The binder covers a patch of the target made of one helix, the neighboring strands and the loops around them, where a few hydrophobic side chains lie among many arginines and lysines. The target is a PASTA domain-containing protein from Propionibacteriales, and the sequence shown may be just one domain of it. The binder is a 63-residue minibinder with three helices.

Target sequence: MLVPHVTGLALSQAIKRLRARGLRVGTVSKRPSARSRGTVLVQSNRTGSKLKSGSSVSLAIAAPLPIVPNTIGDNRFASQRELRRAGFSVRTTKHQTSSARAGTVIDQAPNGGNRARPGATVTITLAVKPPAPPPPTQENNCTPGYSPCLPPAPDYDCAGGSGDGPAYADGPIYITGSDPYDLDADADGVACE

Starting binder: DYNIPLSPDEMEEAYVEALDDPKELKRLKKEYEELKKNLDEDSPEGRKAFQDIFEQMGDLAAQ

Structure prediction before any mutation:
């Protein structure tokens, strides 16, 4: 019996063609592919090969590519776990921003809901805080823990705030150590903004 | 590459799609469901029984 060409056929049509020639369908396996679900990708015996009547031909068919989970808004650990459970590799990049909580996923490629091959790399972007500004080039007469330089005073309040001084700091003020004047009330590392 | 064998349910679906005869389709689907209730698909007896049904479906599909 000559083996027919069955690659490119739907599995049901490949079954019909093989059986019509007195051949049997052997093992059928699925392989993730961009081809339409159920399309025969591989046949174990080449077209035109001669087999005994009743011989089996094994097939591989297209299965849908897995869906990338959406992990926007998750922390890094939760995102990596979910993506790895779905069969993907994870690459992490960072983006400096103050518009999202540090350590959260703010971007993902491919986006959630897209299909990708098993083991494909999904790149997640984590929010990180901007770096503190460099210290001033002249370091004398600066209160430790602030950038830019904040000259020592009995107390500070933010300019434009409700405090009564006696000194006023114009923002933004970055906390590089302790915060002896308590200018960073919400403890996000930036005061007087 | 990543290759996963089709389950018996996936194979049954493919053979059912290959059939054009509604009476034989109904009979063989009923027989398939009875085997599924009564046999472990991973046992040697289960695998043989499921394969025998798929061969019947394949013979009908070739007509």

Nothing here is measured: the structures are modelled, and every effect on binding is a computational judgment of the predicted interface. Each mutant carries replacements in the binder and is compared with the parent sequence, meaning the best design so far.

## Glu17 and Glu55

What happens on changing glutamate 17 to aspartate and glutamate 55 to isoleucine? Glu17 rests against the target's Ser12, while Glu55 makes a salt bridge with its Arg24 and a backbone hydrogen bond to its Arg19.

Computed binding goes down sharply, and the mutant has no reliable placement on the target. Isoleucine cannot form a salt bridge, which may matter, but either replacement could be responsible.

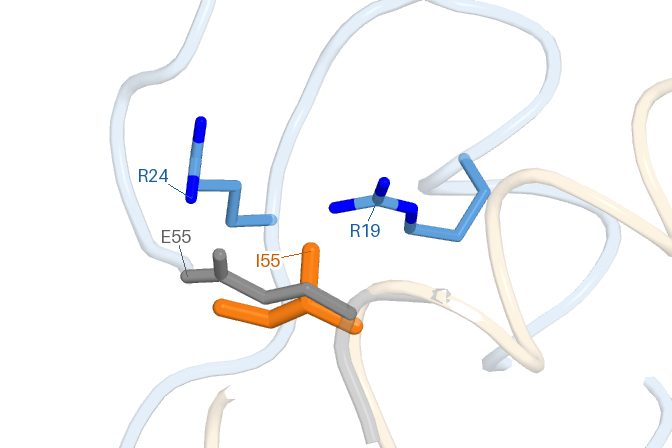
Glutamate 55 to isoleucine, laid onto the parent's pose near Arg19 and Arg24, with the old side chain gray, the new one orange and target residues blue. Dashes in these pictures mark polar contacts in a single prediction; the description keeps to bonds found in a majority of the models.

## Pro5, Glu17, Glu55 and Leu60

How does the binder respond to proline 5 to glutamate, glutamate 17 to lysine, glutamate 55 to aspartate and leucine 60 to valine? Pro5 grazes the target's Val28 and Ser29, Glu17 meets Ser12, Glu55 pairs with Arg24, and Leu60 has no lasting contact.

The set is predicted to be highly deleterious, leaving the binding position uncertain. Lys17 adds positive charge near an already positive surface, a possible liability that this mutant does not isolate.

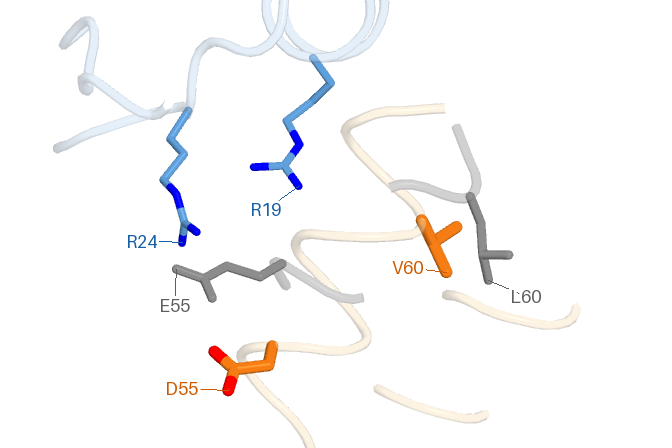
Glutamate 55 to aspartate and leucine 60 to valine, laid onto the parent's pose, with the target's Arg19 and Arg24.

## Ala14

What does alanine 14 to phenylalanine do? Ala14, in the binder's first helix, sits against the target's Leu11.

It is predicted to weaken binding greatly, and no dependable complex emerges. An aromatic ring beside a leucine is reasonable chemistry, so the original contact does not explain the loss.

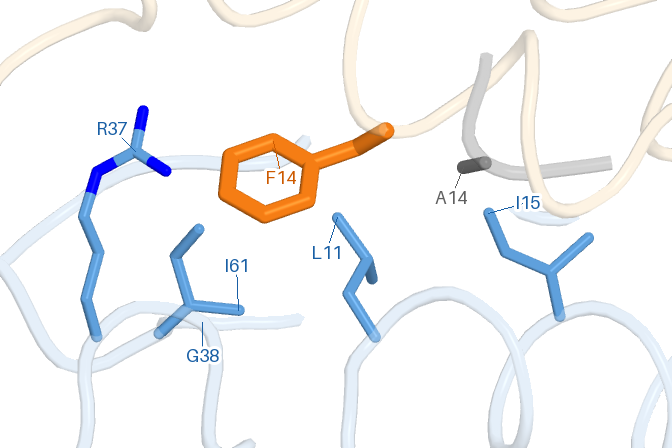
Alanine 14 to phenylalanine, with the target's Leu11, Ile15, Arg37, Gly38 and Ile61.

## Glu55 and Asp59

What follows from glutamate 55 to methionine and aspartate 59 to asparagine? These third-helix acids form salt bridges with the target's Arg24 and Arg19, respectively.

The pair is predicted to impair binding severely, with no trustworthy pose. Both new side chains are neutral, so the likely cost is the loss of charge pairing with the two arginines.

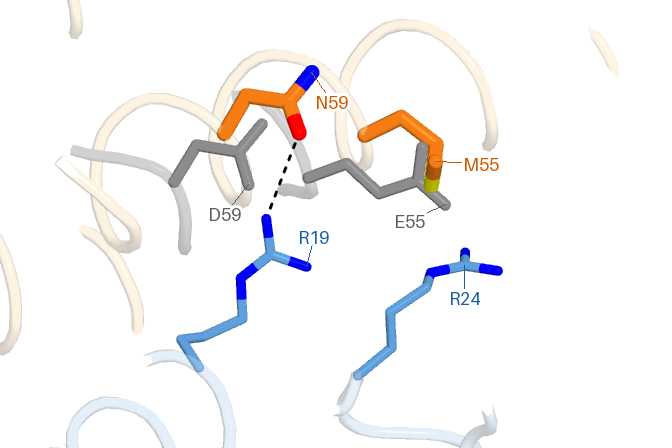
Glutamate 55 to methionine and aspartate 59 to asparagine, with the target's Arg19 and Arg24.

## Tyr32

What is the effect of tyrosine 32 to phenylalanine? Tyr32 lies in the binder's second helix and has no regular contact with the target.

Computed binding falls steeply, and the binder's position becomes unclear. Only a hydroxyl group is removed, and the interface contacts offer no explanation. The parent sequence is still the starting design.

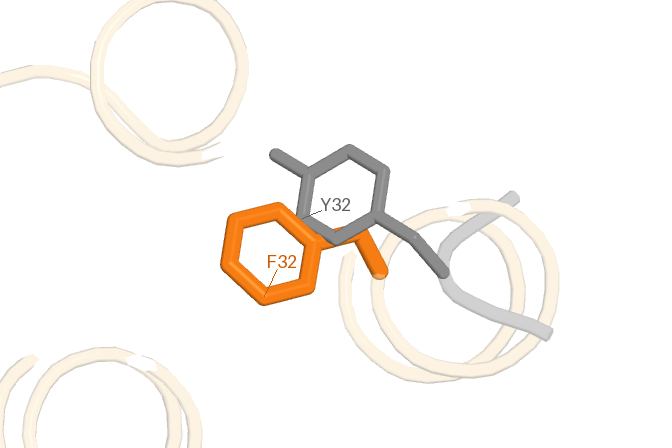
Tyrosine 32 to phenylalanine, with no target residue near enough to draw.

## Pro5, Leu6, Glu17 and Ala62

How does a mutant fare with proline 5 to glutamate, leucine 6 to phenylalanine, glutamate 17 to aspartate and alanine 62 to methionine? Leu6 nestles against the target's Val28, Lys30 and Ile61 and shares a backbone hydrogen bond with Val28. Pro5 brushes the same strand, Glu17 touches Ser12, and Ala62 touches Arg19.

Together they are predicted to be very damaging, and no convincing pose remains. Phenylalanine may crowd the space that Leu6 fills, though the other replacements could contribute.

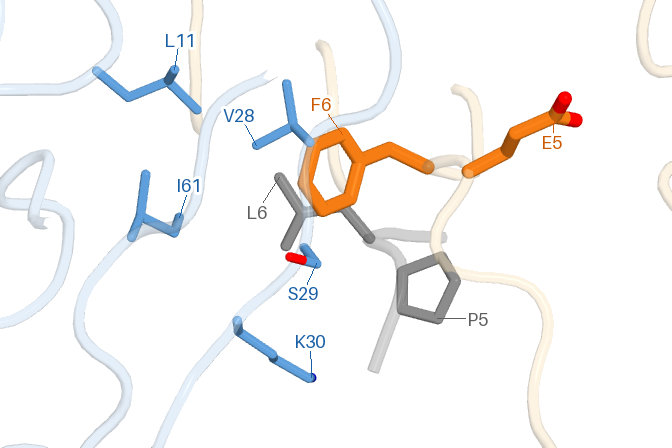
Leucine 6 to phenylalanine and proline 5 to glutamate, laid onto the parent's pose, with the target's Leu11, Val28, Ser29, Lys30 and Ile61.

## Tyr2, Asn3, Ala14 and Glu55

What comes of tyrosine 2 to threonine, asparagine 3 to leucine, alanine 14 to phenylalanine and glutamate 55 to aspartate? Tyr2 lies against the target's Pro32, Asn3 hydrogen bonds to Arg31, Ala14 touches Leu11, and Glu55 engages Arg24 and Arg19.

The combination is predicted to strengthen binding and becomes the parent sequence. Thr2 only skims the target, while Leu3 lies along its Ser29 and Arg31. Phe14 reaches Leu11, Gly38 and Ile61, and Asp55 keeps the Arg24 salt bridge. Elsewhere, the binder's Glu13 gains a salt bridge with Arg37, and Ala62 meets the target's Ala20.

Broader hydrophobic packing plausibly helps. Yet Phe14 alone was predicted to be damaging, so its value appears to depend on the accompanying replacements.

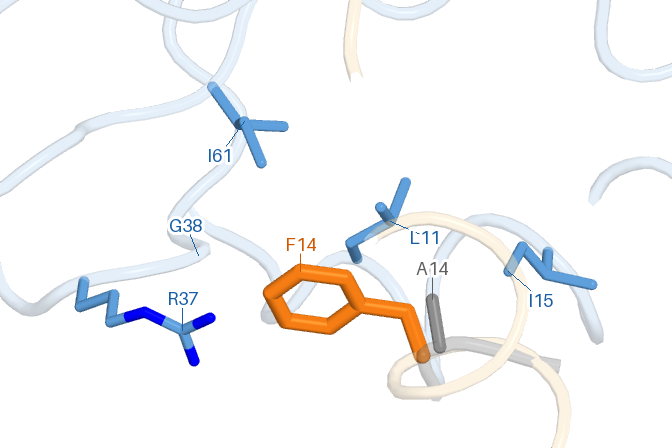
Alanine 14 to phenylalanine in this mutant, with the target's Leu11, Ile15, Arg37, Gly38 and Ile61.

## Leu19

Does leucine 19 to isoleucine make a difference? The binder's Leu19 sits in the loop after the first helix, without a persistent target contact.

Computed binding goes up, and Ile19 is carried forward. It makes no steady contact either, so any benefit is presumably indirect, perhaps through the shape of the loop.

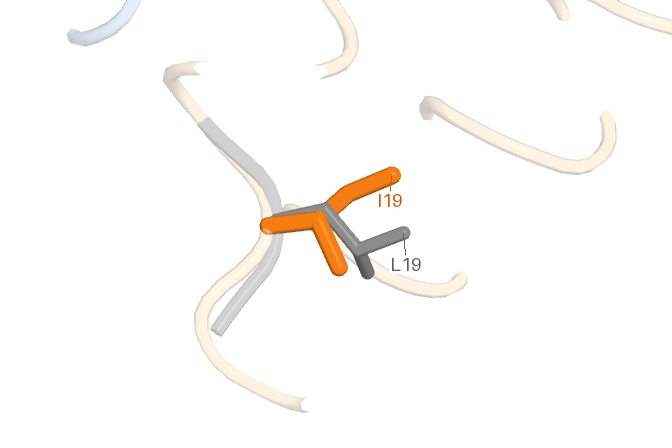
Leucine 19 to isoleucine, with no target residue within drawing range.

## Pro5 and Leu60

What about proline 5 to arginine with leucine 60 to valine? Pro5 lightly touches the target's Val28 and Ser29, and Leu60 has no regular partner there.

This pair is predicted to improve binding, and both replacements join the parent sequence. Arg5 lies against the target's Thr27, while Val60 stays out of steady contact. The longer arginine may extend the packing along the strand, but its share cannot be separated from that of Val60.

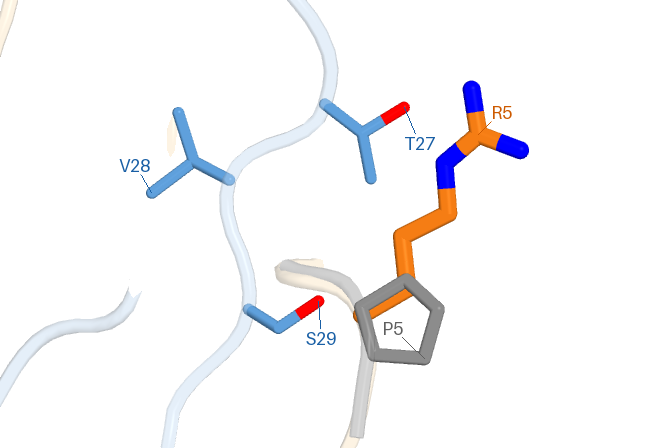
Proline 5 to arginine, with the target's Thr27, Val28 and Ser29.

## Arg47

How does arginine 47 to lysine play out? Arg47, in the third helix, has no sustained contact with the target.

The replacement is predicted to be neutral and is not kept. Lysine preserves the charge and also stays off the interface, which probably explains the result.

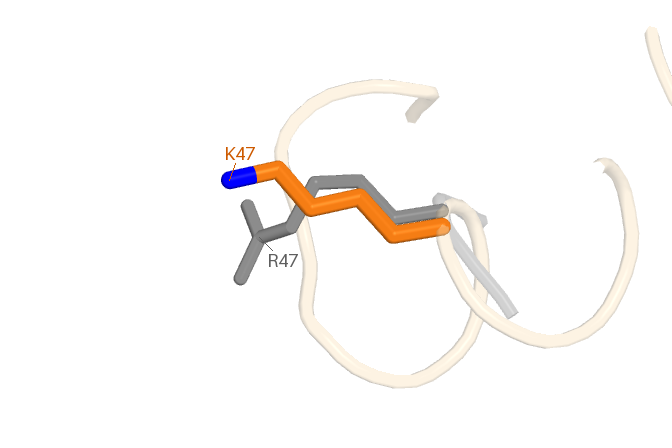
Arginine 47 to lysine, with no target residue close enough to show.

## Asp21 and Asp52

What happens with aspartate 21 to histidine and aspartate 52 to lysine? Neither the loop residue Asp21 nor the third-helix Asp52 consistently touches the target.

Computed binding drops a long way, and the binder shifts. Neither new residue makes steady contact. Arg5 leaves the target's Thr27, Met11 leaves Val28, and Leu6 loses its backbone hydrogen bond. New contacts, including a salt bridge from the binder's Asp20 to Arg19, apparently fail to compensate. Losing negative charge or disturbing the loop might drive the shift.

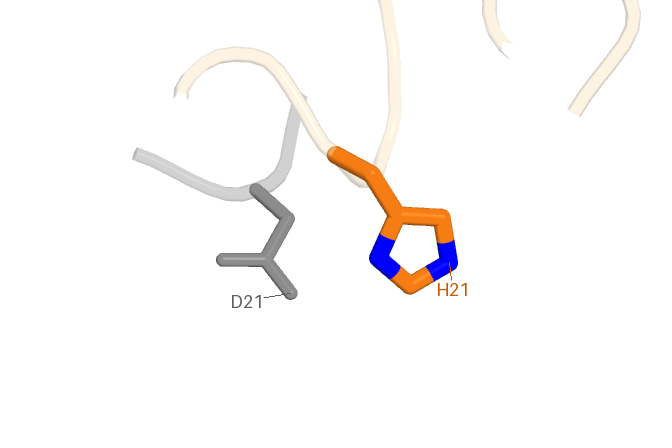
Aspartate 21 to histidine, with the parent laid onto the new pose and no target residue near enough to draw.

## Glu10 and Asp55

What results from glutamate 10 to serine and aspartate 55 to proline? Glu10 forms a salt bridge with the target's Lys30, and Asp55 forms one with Arg24.

The mutant is predicted to weaken binding drastically and cannot be placed reliably. Both charge pairs become impossible, and proline may also distort the third helix.

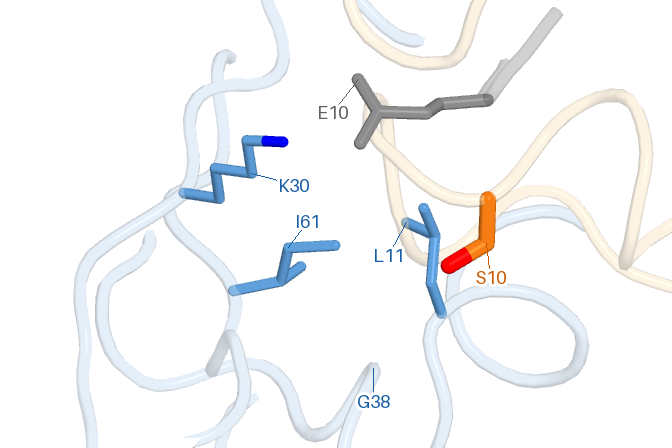
Glutamate 10 to serine, laid onto the parent's pose, with the target's Leu11, Lys30, Gly38 and Ile61.

## Tyr15

Where does tyrosine 15 to arginine lead? The binder's Tyr15, in the first helix, leans on the target's Ile15.

It is predicted to be strongly deleterious, with no credible pose. Arginine probably covers the isoleucine less well than a ring does, and it brings positive charge near the target's Arg19.

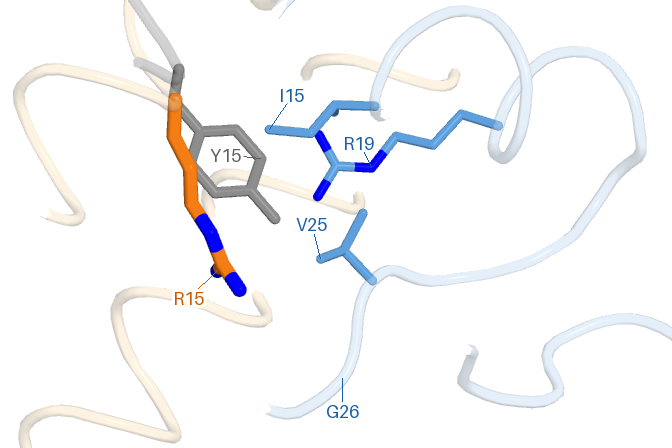
Tyrosine 15 to arginine, with the target's Ile15, Arg19, Val25 and Gly26.

## Gln51

What does glutamine 51 to lysine bring? Gln51, in the third helix, just reaches the target's Arg24 and Val25.

It is predicted to be tolerated, with no clear gain, so the parent sequence stays. Lys51 sits near the like-charged Arg24, while Asp55 gains a backbone hydrogen bond to Arg19. These effects may offset each other, or this marginal position may matter little.

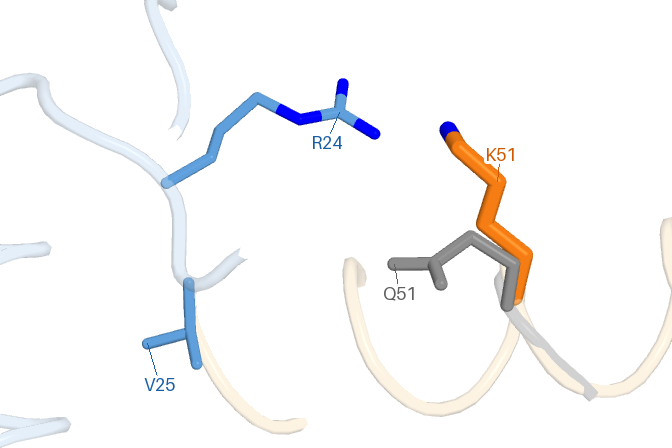
Glutamine 51 to lysine, with the target's Arg24 and Val25.

## Asp52

How does aspartate 52 to lysine behave alone? Asp52 has no stable contact with the target.

Computed binding is essentially unchanged, and the replacement is left out. Lys52 also stays clear of the interface. This suggests that the earlier double mutant suffered from His21, alone or in combination with Lys52.

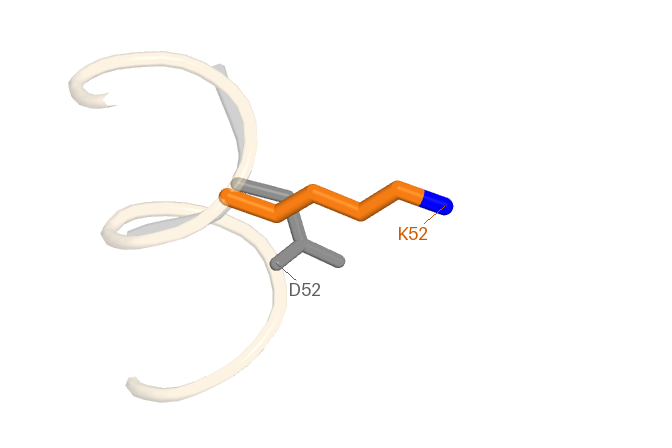
Aspartate 52 to lysine, with no target residue nearby to draw.

## What this target wants

The best design carries Thr2, Leu3, Arg5, Phe14, Ile19, Asp55 and Val60. Its modelled interface is confident, and it is predicted to bind far better than the starting design.

Final binder: DTLIRLSPDEMEEFYVEAIDDPKELKRLKKEYEELKKNLDEDSPEGRKAFQDIFDQMGDVAAQ

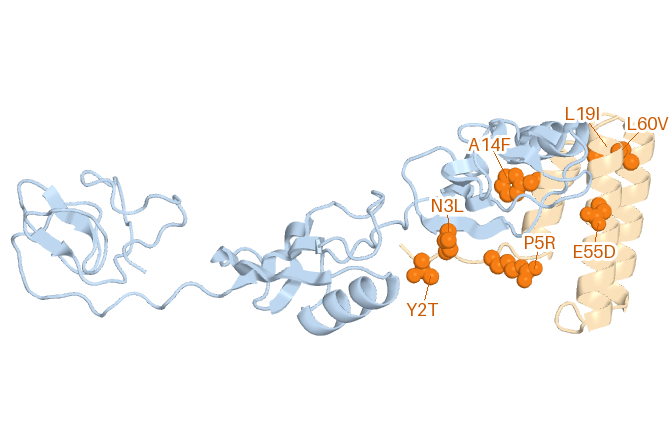
The whole final complex, with the target pale blue, the binder pale orange and the side chains that differ from the start as orange spheres.

The predictions favor an extended binder segment along the target's strand, with Ile4 and Leu6 making backbone hydrogen bonds to Lys30 and Val28, and Leu3 and Arg5 packing alongside. They also favor a hydrophobic center: Leu6 and Met11 on the target's Val28, Tyr15 on its Ile15, and Phe14 on its Leu11 and Ile61, though that ring is favored only together with other replacements.

Around this center, the modelled interface pairs binder acids with target bases: Asp1 with Arg117, Glu10 with Lys30, Glu13 with Arg37, Asp20 with Lys16, Asp55 with Arg24 and Asp59 with Arg19. Every mutant that removes the charge at 10, 55 or 59 is predicted to bind much worse, although each carries a second replacement.

The predictions argue against losing those acids or putting arginine at binder position 15, and less directly against histidine at 21 or phenylalanine at 6. Lysine is predicted to be tolerated at 47, 51 or 52. Residues outside the interface still deserve care, since small replacements at binder positions 19 and 32 move computed binding in opposite directions.